Student: The target is a quinone oxidoreductase-like protein from Bacillales. The site mixes positively charged arginines, hydrophobic side chains and a glycine-rich stretch that offers little but backbone. How can one nanobody suit all three?

The target sequence is: MAGLTAWQALFTHGQLAKGEKVLIHAGAGGVGMFAIQFAKQAGAHVITTASERNHELLVSLGADQIIDYRTTRFEDVLSDVDVVFDTMGGDVQNNSFKVLKKYTGRIVSIVSNFDEELVKEYGVTAKNIWLEPDGQQLQEIADLLEQKKVRSVLDAEGKIVYLENIPDTANAFDKYKNI

The starting nanobody is: EVQLVESGGGLVQAGDSLRLSCTASGRTLSDAAVAWFRQAPGKEREFVSVIIDEMDLTDYADSVRGRFSISADSAKNTVYLQMNSLKPEDTAVYYCAVGEMLGLEVLRKPEFYSHWGQGTQVTVSS

Predicted structure:
């Protein structure tokens, strides 16, 4: 579910393209870690928010820039972001408008409705999404996992766990669903 | 296997304080959303407080705001609920729960939590 949510947010709704800049909030979360990897595979410049303790892991997953929310306000150091993936809502969501490209920027949220005046002011595309089952997207994610272009991370003790190579795409996806 | 163990409950009088602890194994709590819920007899499980230590975010139900404080100790993989100025209405079984990092509004709902402790009883007498 985390992988499918990240996929739909970035590609189905955010229409993230090669060479674009994406801000993924809470990159150390389960959804965020998949989003970082998918965005990197798509050839995007990947920015995320996370604490310092997770920086090494997130760089290993493909993050190009990591901002520690405790010490740095992301809205003070970022601009011209093409896509924001919002998992947090609230002030994080509202401040994300300040970093988006006007008129062409896109923000996708899985957690809350947008302030309509901010959407109008910045002219951005704003989508609050609900996960939809999609067999083709599930197949595409399974193909990336099978090709080892994306990995699932279990980090209860700071260790990275790589999934076993699986020859059947359906079995591979079932094996990854609950990570 | 993720396991959550609550402790610190007990019988106290109105106005007293208690500190609940929730210690985890199999999951690093500092990279998760960790919440306290409570359930009084015959009532639905109700949100009390949540912490997302990774993002330095906390939230509280209105009924406990200003009296309860949630905190984390990442070295001990433990989340605490400091409960001050306890009232008889706070009498309940208190449950610790862990889920994914999401926005605080969504995390008030119990269905967004994947693992739960067995609960610890808090009883506040008049």
């Amino acid at each position: 579910m985390a992988g499918l949510t990240a996929w739909q947010a970035l590609f189905t709704h955010g229409q993230l393209a090669k060479g674009e800049k994406v801000l993924i909030h809470a990159g150390a979360g389960g959804v965020g870690m998949f989003a970082i990897q998918f965005a990197k595979q798509a050839g995007a410049h990947v920015i995320t928010t996370a604490s310092e303790r997770n920086h090494e892991l997130l760089v290993s997953l493909g993050a190009d820039q990591i901002i520690d929310y405790r010490t740095t306000r992301f809205e003070d150091v970022l601009s011209d972001v093409d896509v924001v993936f919002d998992t947090m809502g609230g002030d994080v969501q509202n401040n994300s408008f300040k970093v988006l490209k006007k008129y062409t920027g896109r923000i996708v949220s899985i957690v809350s409705n947008f302030d309509e005046e901010l959407v109008k002011e910045y002219g951005v595309t704003a989508k609050n999404i609900w996960l939809e089952p999609d067999g083709q997207q599930l197949q595409e994610i399974a193909d990336l996992l099978e090709q080892k272009k994306v990995r699932s991370v279990l980090d209860a003790e700071g260790k990275i766990v790589y999934l076993e190579n699986i020859p059947d795409t359906a079995n591979a996806f079932d094996k990854y669903k609950n990570i | 296997e993720v396991q959550l163990v609550e402790s610190g409950g007990g019988l106290v009088q109105a106005g007293d304080s208690l500190r609940l602890s929730c210690t985890a194994s199999g999951r690093t709590l500092s990279d998760a959303a960790v919440a306290w819920f409570r359930q009084a007899p015959g009532k639905e499980r109700e949100f009390v407080s949540v912490i997302i230590d990774e993002m330095d975010l906390t939230d509280y139900a209105d009924s406990v705001r200003g009296r309860f404080s949630i905190s984390a100790d990442s070295a001990k993989n433990t989340v605490y609920l400091q409960m001050n100025s306890l009232k008889p209405e706070d009498t309940a079984v208190y449950y610790c729960a862990v889920g994914e990092m999401l926005g605080l509004e969504v995390l008030r709902k119990p269905e967004f939590y994947s693992h739960w402790g067995q609960g610890t009883q808090v009883t506040v007498s008049s």

Tutor: That is a job for its binding loops, the CDRs. All structures and effects on binding here are inferred by computation, not measured. Numbering runs sequentially along each chain and follows no antibody scheme.

Student: What does M55I, in the binder's CDR2, do?

Tutor: This variant is expected to be a weaker binder than the start, which remains the running best. Methionine rests against target A26 and Y69, while isoleucine meets Y69 and M88. Its branched, stiffer side chain may fit this surface less well.

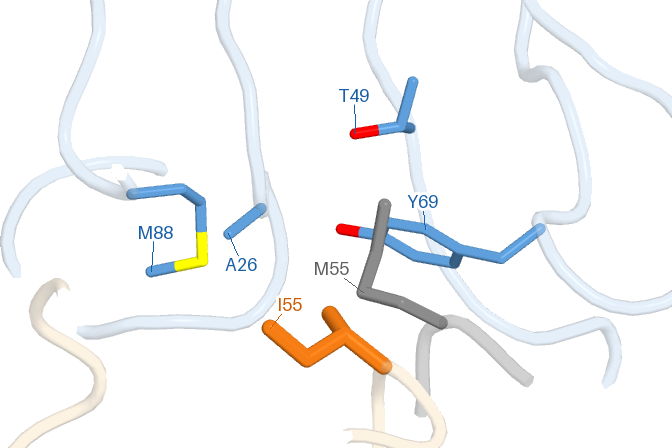
M55I near target A26, Y69 and M88, with the old side chain gray, the new one orange and target residues blue. These views use one predicted model apiece and draw its polar contacts as dashes; the text follows the consensus of the predictions, so the two can differ.

Student: And L102M, in CDR3?

Tutor: Predicted binding is about the same, so leucine stays. Both residues lie against target V111, and methionine also reaches L131. Elsewhere, binder E54 gains contacts with target Y69 and R70, while binder D56 leaves R70. Either hydrophobic side chain seems to serve.

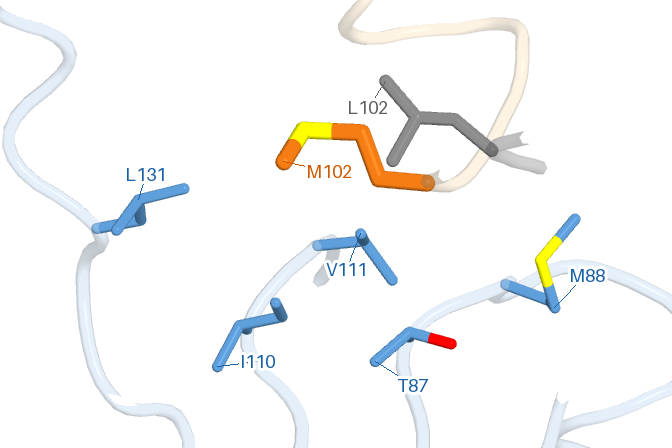
L102M beside target V111 and L131.

Student: What about E105Y, further along that loop?

Tutor: A weaker binder is expected, and the mutation is dropped. Glutamate only grazes target S112, whereas tyrosine leans on V111. The pose shifts, and binder M101 loses target A28, although CDR2 gains a hydrogen bond and a salt bridge. Accommodating the ring may cost more than those contacts return.

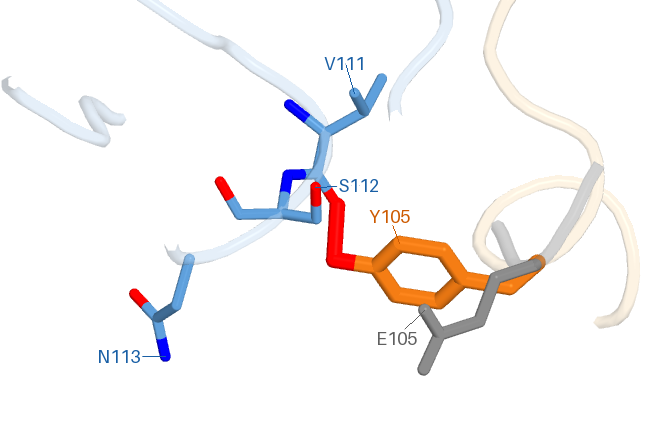
E105Y with target V111, S112 and N113.

Student: How does G103M, also in CDR3, fare?

Tutor: It is expected to be a far weaker binder than the running best. The glycine backbone hydrogen bonds to the backbone of target T87, and with methionine the nanobody cannot be placed reliably. Such a close approach probably leaves little room for a side chain.

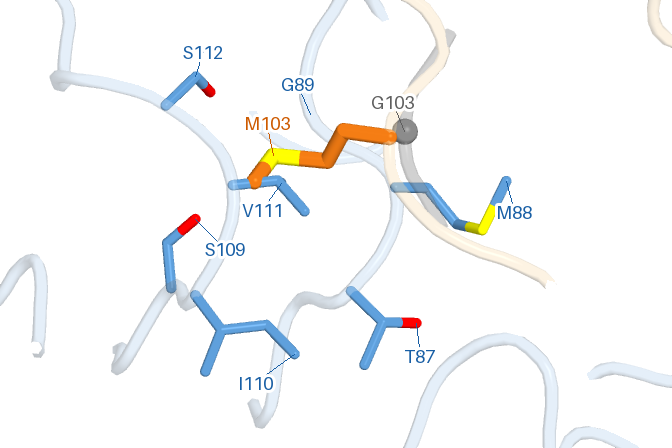
G103M laid onto the earlier design's pose, near target T87, M88 and V111.

Student: E100D shortens a CDR3 side chain by one carbon. What follows?

Tutor: The variant is expected to be a stronger binder and becomes the running best. Glutamate hydrogen bonds to the backbone of target G30. Aspartate bonds to the backbones of both G30 and V31, and nestles against G29 and G30. These residues lie where a loop enters a helix, and free backbone NH groups at a helix start commonly welcome a carboxylate. The shorter side chain probably positions that charge better. The pose also shifts, with binder E54 exchanging target A28 for Y69 and binder D56 forming a salt bridge to target R70.

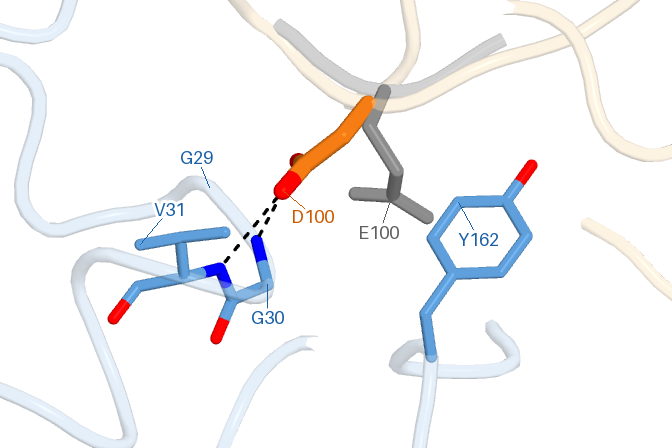
E100D beside target G29, G30 and V31.

Student: With D100 carried forward, what does G26F do in CDR1?

Tutor: The prediction is a stronger binder, so F26 joins the running best. Glycine has no consistent partner, while phenylalanine lies against target E157, and binder T28 gains a hydrogen bond to target D155. The ring may extend the interface, or replacing a flexible glycine may steady the loop.

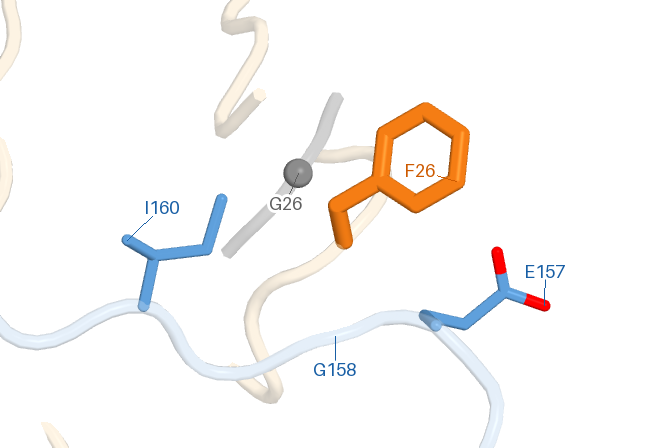
G26F near target E157, G158 and I160.

Student: Suppose D100E puts glutamate back, with F26 present?

Tutor: That is expected to give a weaker binder, so D100 stays. The hydrogen bond to target G30 survives, but the bond to V31 and the snug fit against the glycines disappear. Binder F26 gains target A156 without making up the difference. Aspartate is thus favored with or without F26.

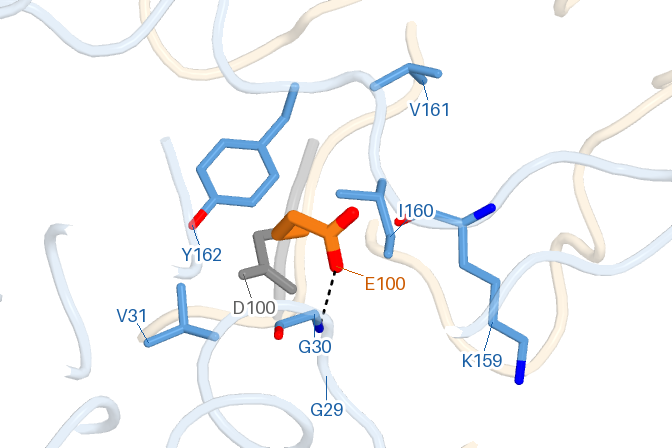
D100E with target G29, G30, V31 and Y162.

Student: What happens with D53W, in CDR2?

Tutor: A much weaker binder is expected. Binder D53 forms a salt bridge with target R53 and uses its backbone to hydrogen bond to target R70. Tryptophan only brushes those arginines. The nanobody shifts, its T28 losing target D155 and its M101 losing A28. Lost charge and added bulk could both contribute.

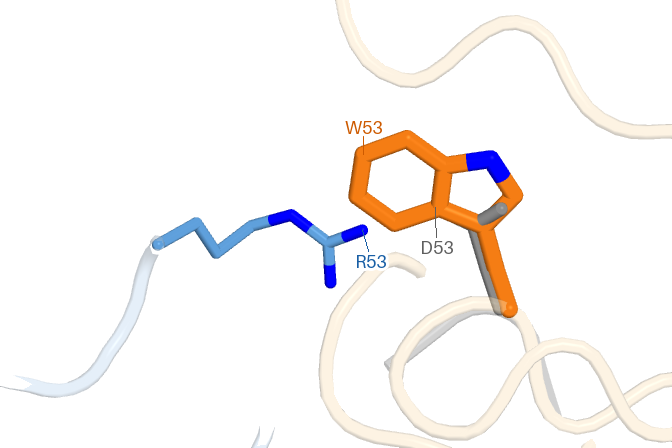
D53W beside target R53, with the old binder laid onto the new pose.

Student: And D100N, back in CDR3?

Tutor: Compared with the running best, this is expected to be a far weaker binder. The pose moves, and asparagine merely skims target G30, without aspartate's hydrogen bonds to G30 and V31. Since the two side chains are nearly the same size, the negative charge is probably what suits this helix start.

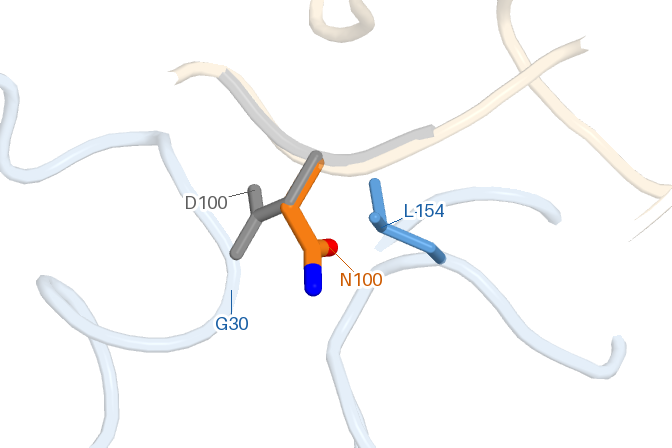
D100N near target G30 and L154, with the old binder laid onto the new pose.

Student: What comes of G103L?

Tutor: It too is expected to be a far weaker binder. Where glycine pairs with the backbone of target T87, leucine yields no dependable arrangement of the complex. Crowding is a plausible cause, as with methionine.

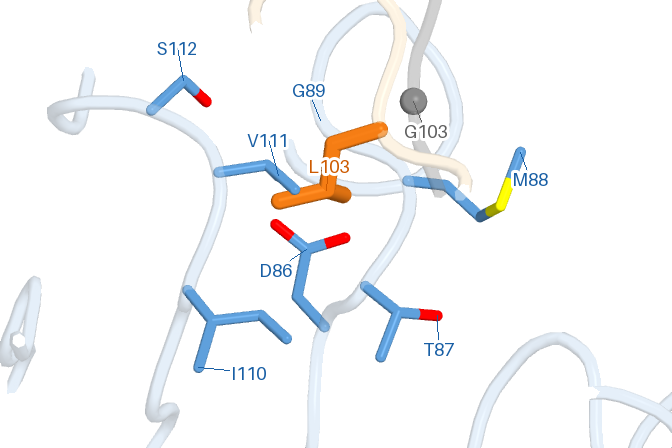
G103L laid onto the earlier design's pose, among target T87, M88, I110 and V111.

Student: How about its neighbor, with L102S?

Tutor: The expectation is a much weaker binder. Serine gives up leucine's contact with target V111 and hydrogen bonds to the T87 backbone. In the shifted pose, binder G103 switches its backbone bond from target T87 to M88, and binder T28 loses target D155. Given that methionine is tolerated, this position appears to need hydrophobic bulk that a new hydrogen bond cannot replace.

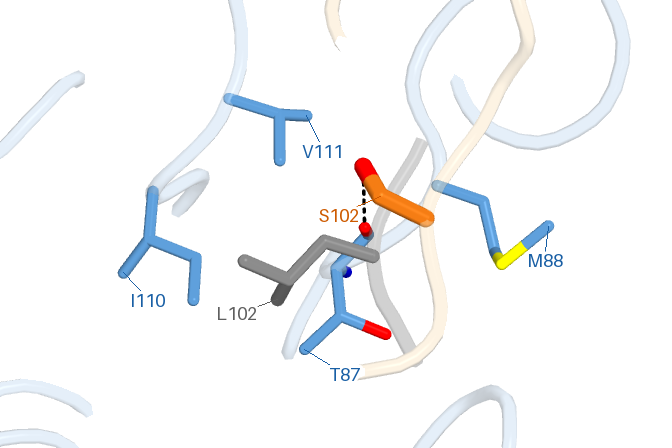
L102S with target T87, M88 and V111.

Student: What does G103T do?

Tutor: Threonine is expected to make a far weaker binder, so glycine stays. No trustworthy pose emerges to replace the one with glycine bonded to target T87. Even a smaller, polar side chain is disfavored, suggesting that the loop needs glycine's tiny size or its unusual backbone freedom.

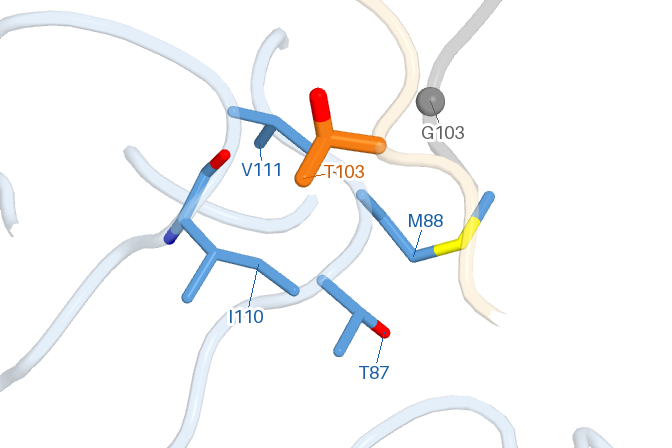
G103T laid onto the earlier design's pose, near target T87, M88 and I110.

Student: And H115P, at the end of CDR3?

Tutor: It is expected to be a comparable binder, and the running best keeps histidine. Neither residue holds a lasting contact with the target, which may explain the tolerance. Binder T28 loses its hydrogen bond to target D155, so that bond looks dispensable.

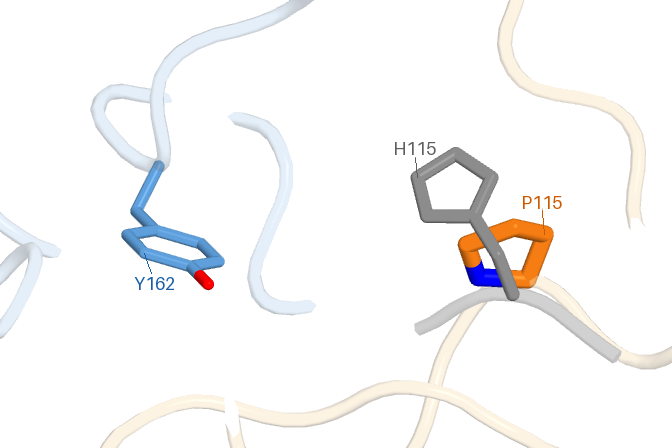
H115P with target Y162.

Student: In CDR2 again, how does M55L compare?

Tutor: This variant is expected to be a weaker binder. In the running best, methionine touches target Y69 and M88. Leucine keeps both, adds A26 and makes a backbone hydrogen bond to Y69. However, the pose shifts and binder E54 loses its hydrogen bond and packing with Y69. Both leucine and isoleucine are disfavored, so methionine's flexible, unbranched chain may fit best alongside its neighbors.

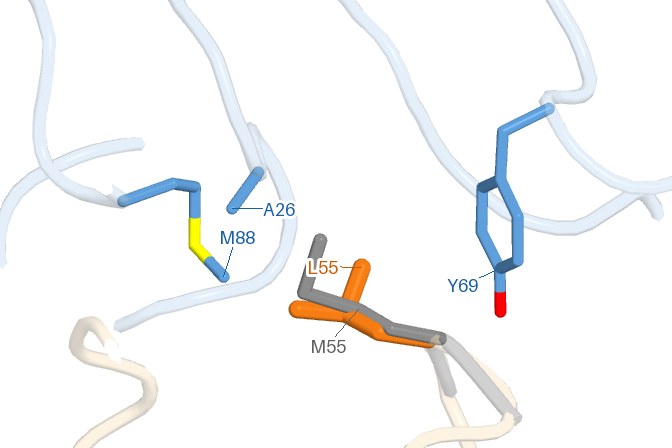
M55L near target A26, Y69 and M88, with the old binder laid onto the new pose.

Student: What is the effect of D31N, in CDR1?

Tutor: A stronger binder is expected, and N31 joins F26 and D100 in the running best. Aspartate has a salt bridge to target R53 and a hydrogen bond to target N54. Asparagine keeps only the hydrogen bond, and as the pose adjusts, binder M101 loses target A28. These contacts do not explain the gain.

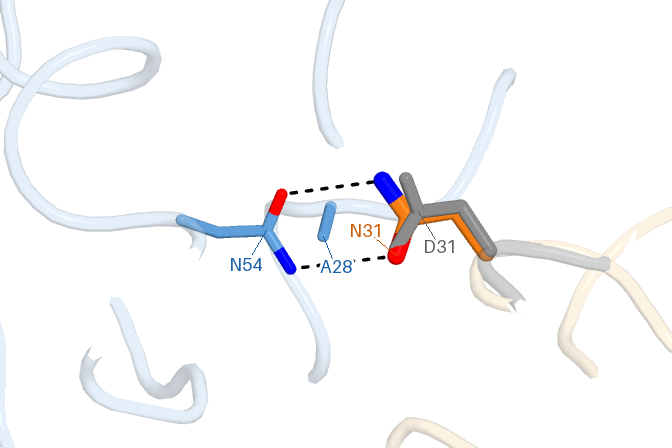
D31N near target A28 and N54, with the old binder laid onto the new pose.

Student: And D53E, in CDR2 of that design?

Tutor: Expected binding is essentially unchanged, so aspartate stays. By now binder D53 has no salt bridge to target R53, and either acid bonds to target R70 through its own backbone, which may be why length matters little. The pose shifts and binder N31 gains a hydrogen bond to target R53, with no evident benefit.

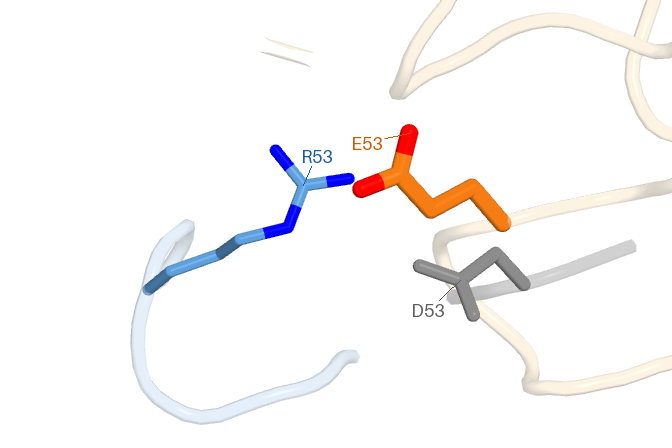
D53E beside target R53.

Student: Which design is best overall?

Tutor: The one carrying G26F, D31N and E100D. It is expected to be a far stronger binder than the start, and its interface is predicted with confidence.

Its sequence is: EVQLVESGGGLVQAGDSLRLSCTASFRTLSNAAVAWFRQAPGKEREFVSVIIDEMDLTDYADSVRGRFSISADSAKNTVYLQMNSLKPEDTAVYYCAVGDMLGLEVLRKPEFYSHWGQGTQVTVSS

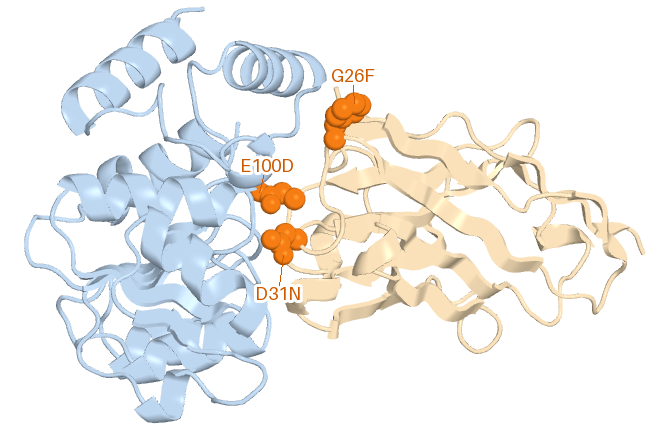
The whole final complex, with the target pale blue, the binder pale orange and side chains that differ from the start as orange spheres.

Student: So what does this target want from a binder?

Tutor: In CDR3, the predictions favor aspartate at 100 for the backbone of target G30 and V31, leucine or methionine at 102 against target V111, and glycine at 103 beside target T87. Binder V106 also touches V111, and binder E111 and F112 meet target P133, though no variant tests them.

In CDR2, they favor methionine at 55 against target Y69 and M88, and accept either acid at 53. Binder E54 hydrogen bonds to target S51, N54 and Y69, and binder D56 pairs with target R70, both likewise untested. In CDR1, asparagine at 31 and phenylalanine at 26 are preferred, although F26 is not among the final design's predicted contacts.

The predictions argue most strongly against replacing binder G103, neutralizing D100, or putting serine at 102 or tryptophan at 53. They also disfavor glutamate at 100, leucine or isoleucine at 55, and tyrosine at 105.